# Interface mutations in a minibinder against a Paenibacillus methyltransferase

The starting design was a helical minibinder of 70 residues, modelled against a putative type 12 methyltransferase from Paenibacillus.

Target sequence: MGNTDKFEMIANKYDTSERIQIAKVSSNTNIFMAQVLLHIHDVELVLSRLYEVLNESGHLLIVDFNKNEKIVSDMVHNGFDQAELTDMMTKIGYRDIQSKTFYTGSKIFMGYDASLFILDSRK

Starting binder sequence: SLTRREEIRKYAEIALKSLKKHRKLLKEILEKNGIPFDKYVKLVKKLAEAESEEEIEKIFKEMTKLPRGN

The two are predicted to dock like this:
């Protein structure tokens, strides 16, 4: 035990489930994509290709914007619906898919308030 | 207490490890879709080093604009 154990123990107790989950995902993460899918026209094609190259039981981690259909822009996507993305990835073969909204920011998407999800998936 | 900034920093560090481990694959995907790889890596590094929510949100804004070269 180190001289930082008290501080880290308080932080661990407060965030134990999320930190343990994040640590497991980081140690097993094969591929991580942050704000990449937002720019990809054929999302299903890219996700299928990533599935083929993932290690057995490897994880794909995705961070991107939640869909906001009120946004009018020339972006390829105005975000993703987590359930729709999960359904697409399930059909490809990804398993143990879990996602949550983890960040909300002011004017972070083309001047609109927007939120980010994180999605964890496994081959 | 753990802050939202610390959570974002952790995700940025994971993203950097992935970019290092799978550089050729991720560069190919990004560049084919108009995302300059070196600029993307620099933004993820800045995100890992950000010291305020204002910096984080500026970086998120820049990441949405990458294919346009802004």
């Amino acid at each position: 035990m180190g001289n930082t154990d008290k501080f880290e123990m308080i932080a661990n107790k407060y965030d134990t489930s999320e930190r343990i989950q994040i640590a497991k995902v980081s140690s097993n993460t094969n591929i991580f994509m942050a704000q990449v899918l937002l720019h990809i026209h054929d999302v299903e094609l890219v996700l299928s290709r990533l599935y083929e190259v993932l290690n057995e039981s490897g994880h794909l981690l995705i961070v991107d914007f939640n869909k906001n259909e009120k946004i009018v822009s020339d972006m390829v996507h105005n975000g993703f619906d987590q359930a729709e993305l999960t359904d697409m990835m399930t059909k490809i073969g990804y398993r143990d898919i879990q996602s949550k909204t983890f960040y909300t920011g002011s004017k972070i998407f083309m001047g609109y308030d927007a939120s980010l999800f994180i999605l964890d998936s496994r081959k | 207490s753990l802050t939202r900034r610390e959570e974002i920093r952790k995700y940025a560090e994971i993203a950097l490890k992935s970019l290092k481990k799978h550089r050729k694959l991720l560069k190919e995907i990004l560049e084919k879709n108009g995302i300059p790889f070196d600029k993307y890596v620099k933004l993820v590094k800045k995100l890992a080093e950000a010291e305020s929510e204002e910096e984080i949100e500026k970086i998120f804004k820049e990441m949405t604009k990458l294919p346009r070269g802004n």

Binder helix 1 laid I8, Y11, I14 and A15 across a hydrophobic strand surface that included target F32 and F102. Helix 2 met target V36, V46 and L50, while Y40 in helix 3 reached target A34. Helix 4 ran alongside target Q35, Y103 and the loop containing I108. All structures and effects described here came from computational predictions of the interface, not from measurement.

## E7->I

After E7->I, predicted affinity was about the same as for the starting design. Binder E7 had rested against target F102, whereas isoleucine only grazed target E18. Neighbouring helix 1 contacts were both gained and lost, suggesting that the original contact was dispensable. The mutation was not kept.

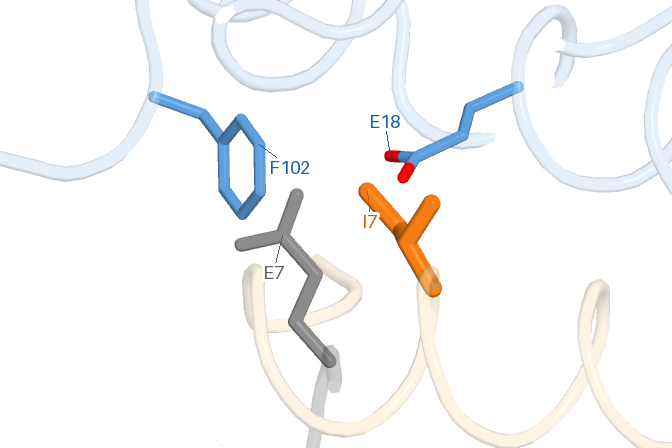
Binder E7->I with target E18 and F102, showing the old side chain in gray, the new one in orange and target residues in blue. The close-ups each come from a single predicted structure, whose polar contacts are dashed; the text follows the consensus of the predictions, so the two can differ.

## Y11->D

The predicted outcome of Y11->D was a large loss of binding. The tyrosine in helix 1 had nestled among target I22, F32, F102 and I118, and with aspartate the binder could not be placed reliably. A short, charged side chain probably could neither fill this hydrophobic site nor tolerate burial there. Y11 was retained.

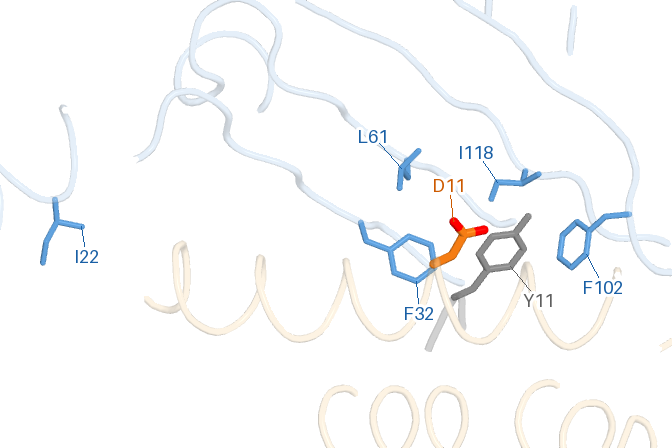
Binder Y11->D with target I22, F32, L61, F102 and I118.

## T64->D

T64->D, in helix 4, left modelled binding essentially unchanged. Threonine had touched target M75 and F109. Aspartate kept F109 and hydrogen-bonded to the target M110 backbone, but binder E57 lost its bond to target Y103. These changes may have offset each other, and the starting design remained the current lead.

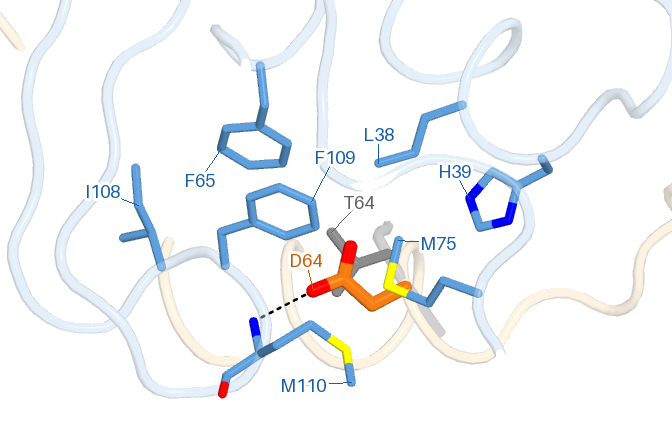
Binder T64->D with target residues including M75, F109 and M110.

## E57->Q

The modelled complex suggested that E57->Q tightened binding. In helix 4, glutamate had hydrogen-bonded to target Y103 and touched I108. Glutamine lay along target Y103, G105 and I108 and bonded instead to the S106 backbone, while binder E53 and I56 settled against target Y103. A closer fit to this strand and loop plausibly explained the gain. This design became the current lead.

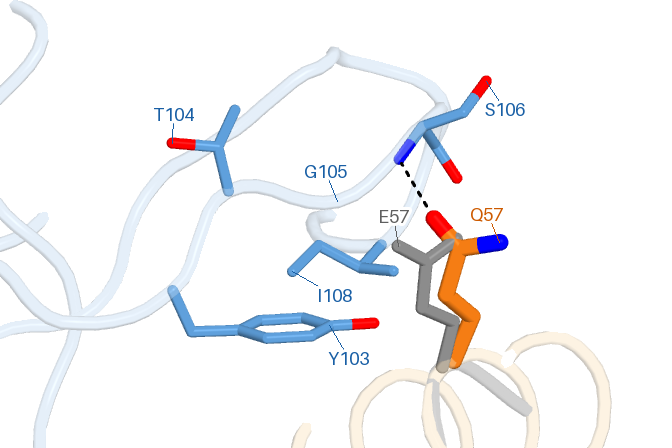
Binder E57->Q with target Y103, G105, S106 and I108, the old binder laid onto the new pose.

## T64->S

For T64->S, the prediction was a gain of affinity. In the current lead, threonine had hydrogen-bonded to target Q35 and touched M75, F109 and M110. Serine bonded to Q35 through its own backbone and sat against target F65. Removing a methyl group may have eased a tight fit, although the contacts alone did not explain the gain. S64 was carried forward with Q57.

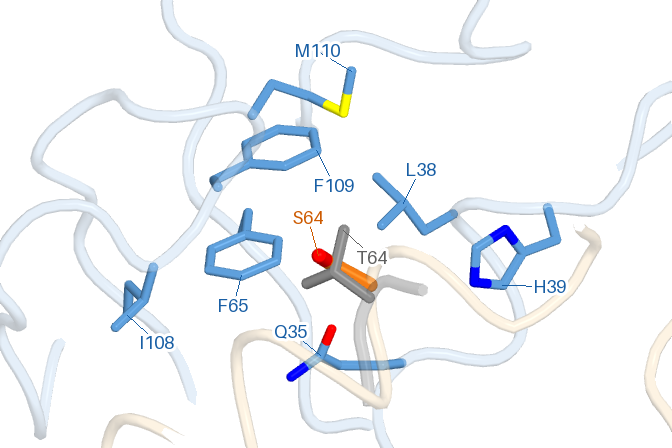
Binder T64->S with target residues including Q35, F65, F109 and M110.

## M63->R

With M63->R in the binder, predicted affinity fell sharply. The helix 4 methionine had lain against target A34 and Q35, with its backbone bonded to H39. Arginine engaged only Q35, and the binder shifted, costing helix 1 contacts with target F32, F102 and Y103. The long, charged side chain was probably hard to accommodate here, and M63 stayed.

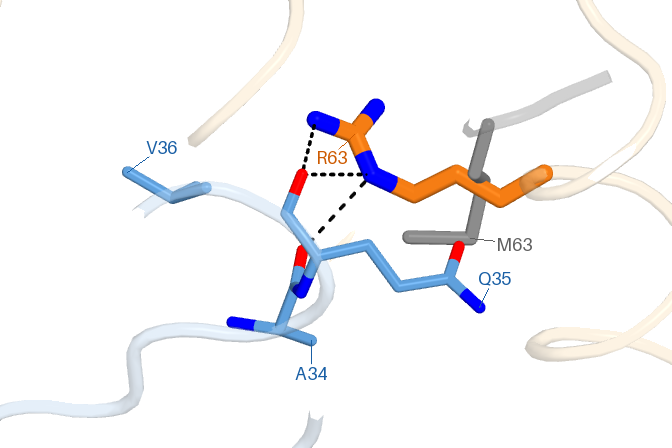
Binder M63->R with target A34, Q35 and V36.

## R4->L + K21->M + Q57->V

After R4->L + K21->M + Q57->V, computed affinity was much lower. In helix 1, position 4 moved from target Y103 to F102, and position 21 remained marginal to the interface. Valine at 57 touched only target Y103, giving up the loop contacts and the S106 backbone bond, which its side chain could not form. The binder also shifted. Losing that bond may have mattered, but no mutation was isolated, and none was kept.

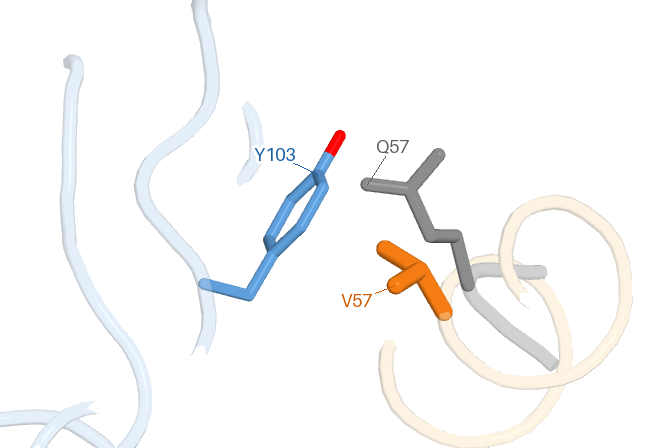
Binder Q57->V with target Y103, the old binder laid onto the new pose.

## I56->T

The predicted outcome of I56->T was no appreciable change. Both side chains at this helix 4 position leaned on target Y103. Threonine shares the branched shape of isoleucine, which apparently sufficed despite its smaller size and greater polarity. The current lead kept I56.

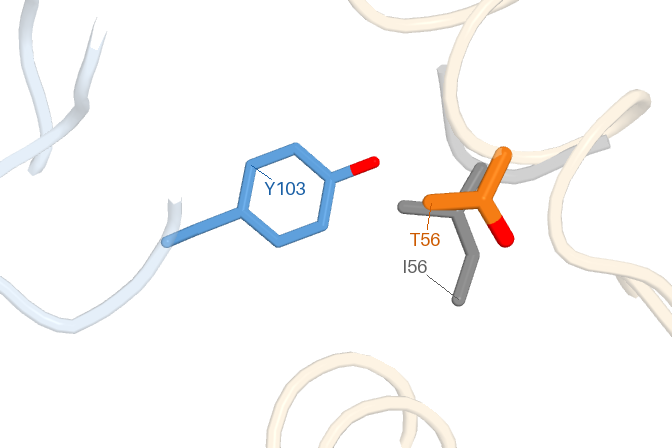
Binder I56->T with target Y103.

## S64->Y

S64->Y greatly worsened modelled binding. Tyrosine kept the contact with target F65, added F109 and M110, and bonded to the M110 backbone. However, the bond to target Q35 disappeared, as did the contacts of binder I56 with target Y103 and binder Q57 with target G105. Since serine, threonine and aspartate had all been accommodated, the ring was probably too bulky for helix 4 to seat well. S64 was retained.

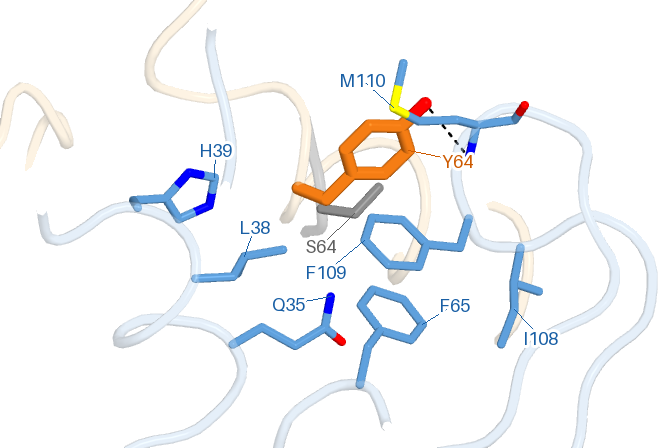
Binder S64->Y with target residues including Q35, F65, F109 and M110.

## L30->R

The modelled complex suggested that L30->R loosened binding considerably. Both residues at this helix 2 position touched target V36, though binder S64 lost its backbone bond to target Q35. So small a change in contacts did not account for the result, but placing a charge against a nonpolar valine may have been costly. The mutation was discarded.

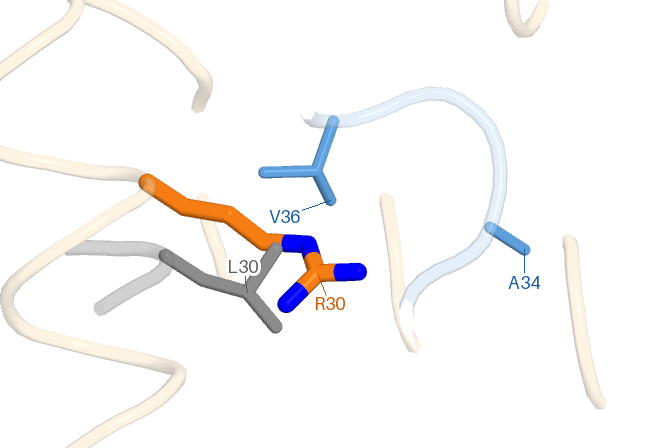
Binder L30->R with target A34 and V36.

## Q57->E + F60->L + K61->N

For Q57->E + F60->L + K61->N, all in helix 4, the prediction was higher affinity. The restored glutamate bonded to both target Y103 and the S106 backbone. Leucine preserved the phenylalanine's contacts with target Q35, Y103 and L116 and added I108. Lysine had merely touched target I108, whereas N61 also met K107, paired backbone to backbone with I108, and bonded to the backbones of M110 and G111.

An asparagine amide suits exposed loop backbone, but the gain could not be assigned to one mutation. Glutamate's return also argued against its charge being an inherent liability at 57. All three mutations entered the current lead.

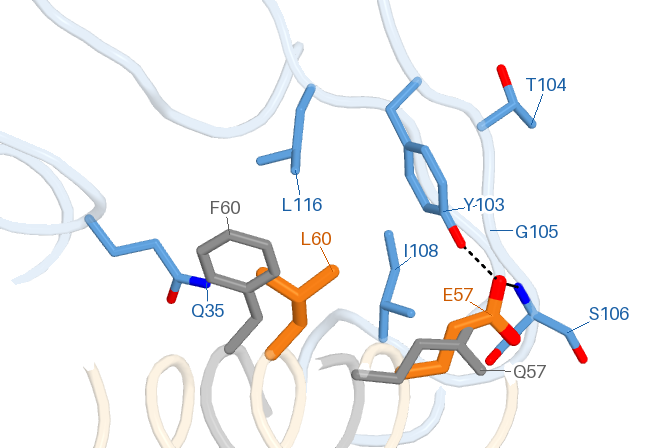
Binder Q57->E and F60->L with target residues including Q35, Y103, S106, I108 and L116.

## E7->V + K17->N + I35->E

With E7->V + K17->N + I35->E, predicted affinity fell. Valine kept target F102 and added target T4 and F7, and the loop glutamate at 35 gained a hydrogen bond to target H39. Asparagine at 17, shorter and neutral, forfeited the salt bridges that lysine had made with target D15 and E18 in the current lead. Binder Y11 also lost target F102 and I118. These helix 1 losses may have outweighed the additions, though their source was not isolated. The design was dropped.

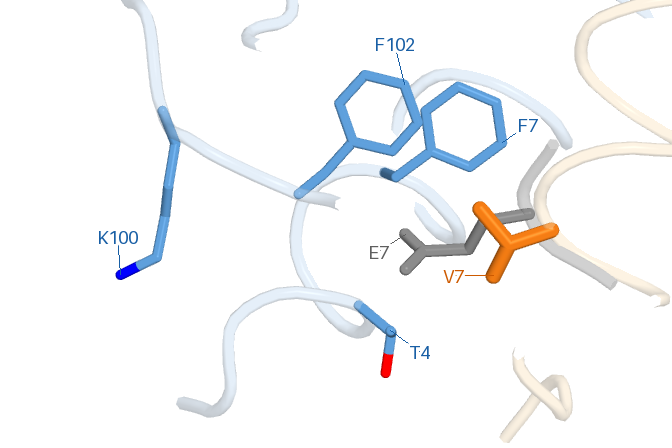
Binder E7->V with target T4, F7, K100 and F102.

## K17->E + I29->E + Y40->K

After K17->E + I29->E + Y40->K, computed affinity was far lower. E17 had no stable partner, as expected beside acidic target D15 and E18. Position 29 in helix 2 left target V46 and L50 for a salt bridge with R49, which binder E28 lost. K40 bonded to the target A34 and Q35 backbones but lacked the tyrosine's contact with V36. Trading hydrophobic contact for charge was one plausible cause among several. The current lead was unchanged.

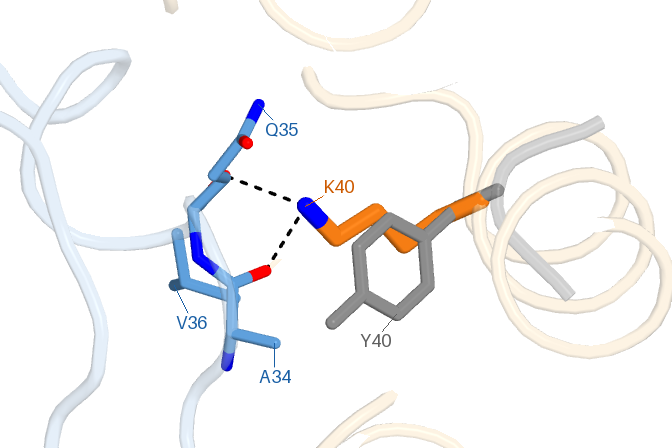
Binder Y40->K with target A34, Q35 and V36.

## E57->D

The predicted outcome of E57->D was little or no change. Although shorter, aspartate kept the hydrogen bonds to target Y103 and the S106 backbone, consistent with polar bonding mattering more here than length. The salt bridge from binder K17 to target D15 lapsed without an evident net cost. E57 stayed.

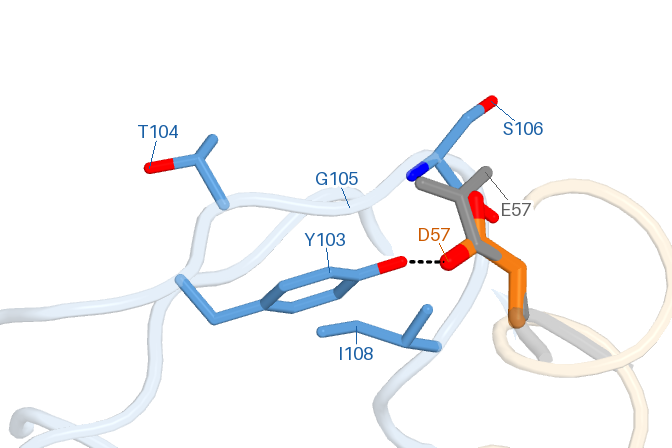
Binder E57->D with target residues including Y103, G105, S106 and I108.

## I8->Y + I29->A + R68->M

I8->Y + I29->A + R68->M markedly worsened modelled binding. The larger Y8 in helix 1 kept target F102 but exchanged Y103 for L116. A29 no longer reached target V46 or L50, and M68, in the terminal loop, lost the arginine's contact and hydrogen bond with target H39. The binder shifted as well. Added bulk, lost contacts or both could have been responsible, and none of the mutations was kept.

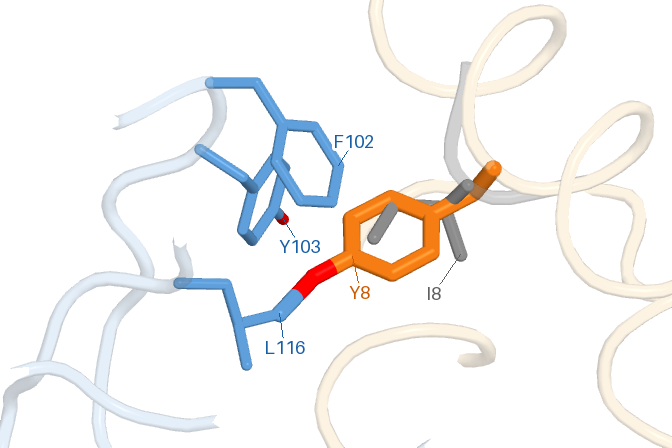
Binder I8->Y with target F102, Y103 and L116.

## Y40->F

The modelled complex suggested that Y40->F did not appreciably change binding. Removing the hydroxyl in helix 3 eliminated the bond to the target A34 backbone, but the ring stayed against V36 and also met Q35. That hydrogen bond therefore appeared dispensable. The current lead retained Y40.

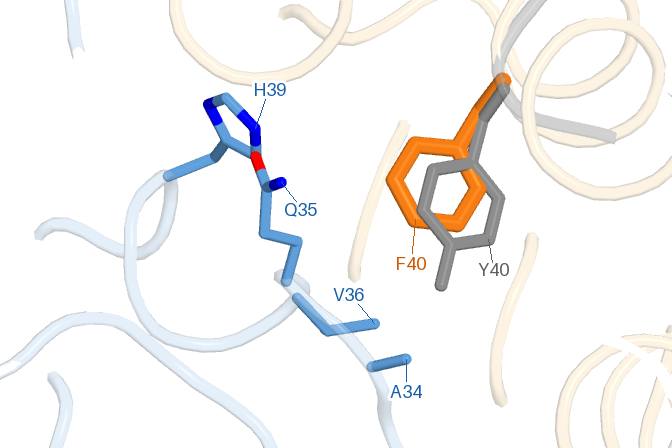
Binder Y40->F with target A34, Q35, V36 and H39.

## Final design

The best design overall emerged from Q57->E + F60->L + K61->N. With position 57 back at glutamate, it differed from the start by F60->L + K61->N + T64->S. Its interface was modelled with confidence, and its predicted binding was far better than that of the starting design.

Final binder sequence: SLTRREEIRKYAEIALKSLKKHRKLLKEILEKNGIPFDKYVKLVKKLAEAESEEEIEKILNEMSKLPRGN

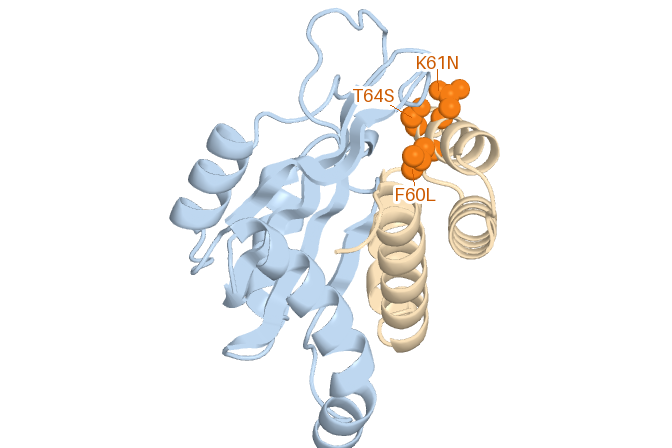
The whole final complex, with the target in pale blue, the binder in pale orange and the side chains that differ from the start as orange spheres.

## What the predictions favored

The predictions favored a large hydrophobic side chain at binder position 11, here tyrosine against target F32, F102 and I118, and uncharged L30 and M63 beside the target segment from A34 to V36. Introducing a charge at any of these binder positions caused a large predicted loss. Binder I29 against target V46 and L50, and K17 near target D15 and E18, also appeared worth keeping, although both were replaced only alongside other mutations.

All the predicted gains came from helix 4. Position 57 suited a polar side chain able to bond to the target S106 backbone, whether glutamine, glutamate or aspartate. L60 and N61, favored as a set with E57, supplied nonpolar contact and hydrogen bonds along the target loop around I108. Position 64 preferred a small residue, with serine best and bulky tyrosine to be avoided. Binder positions 7, 40 and 56 tolerated the single substitutions tested. Throughout, extra contacts at a mutated residue did not ensure better predicted binding, particularly when the rest of the interface gave way.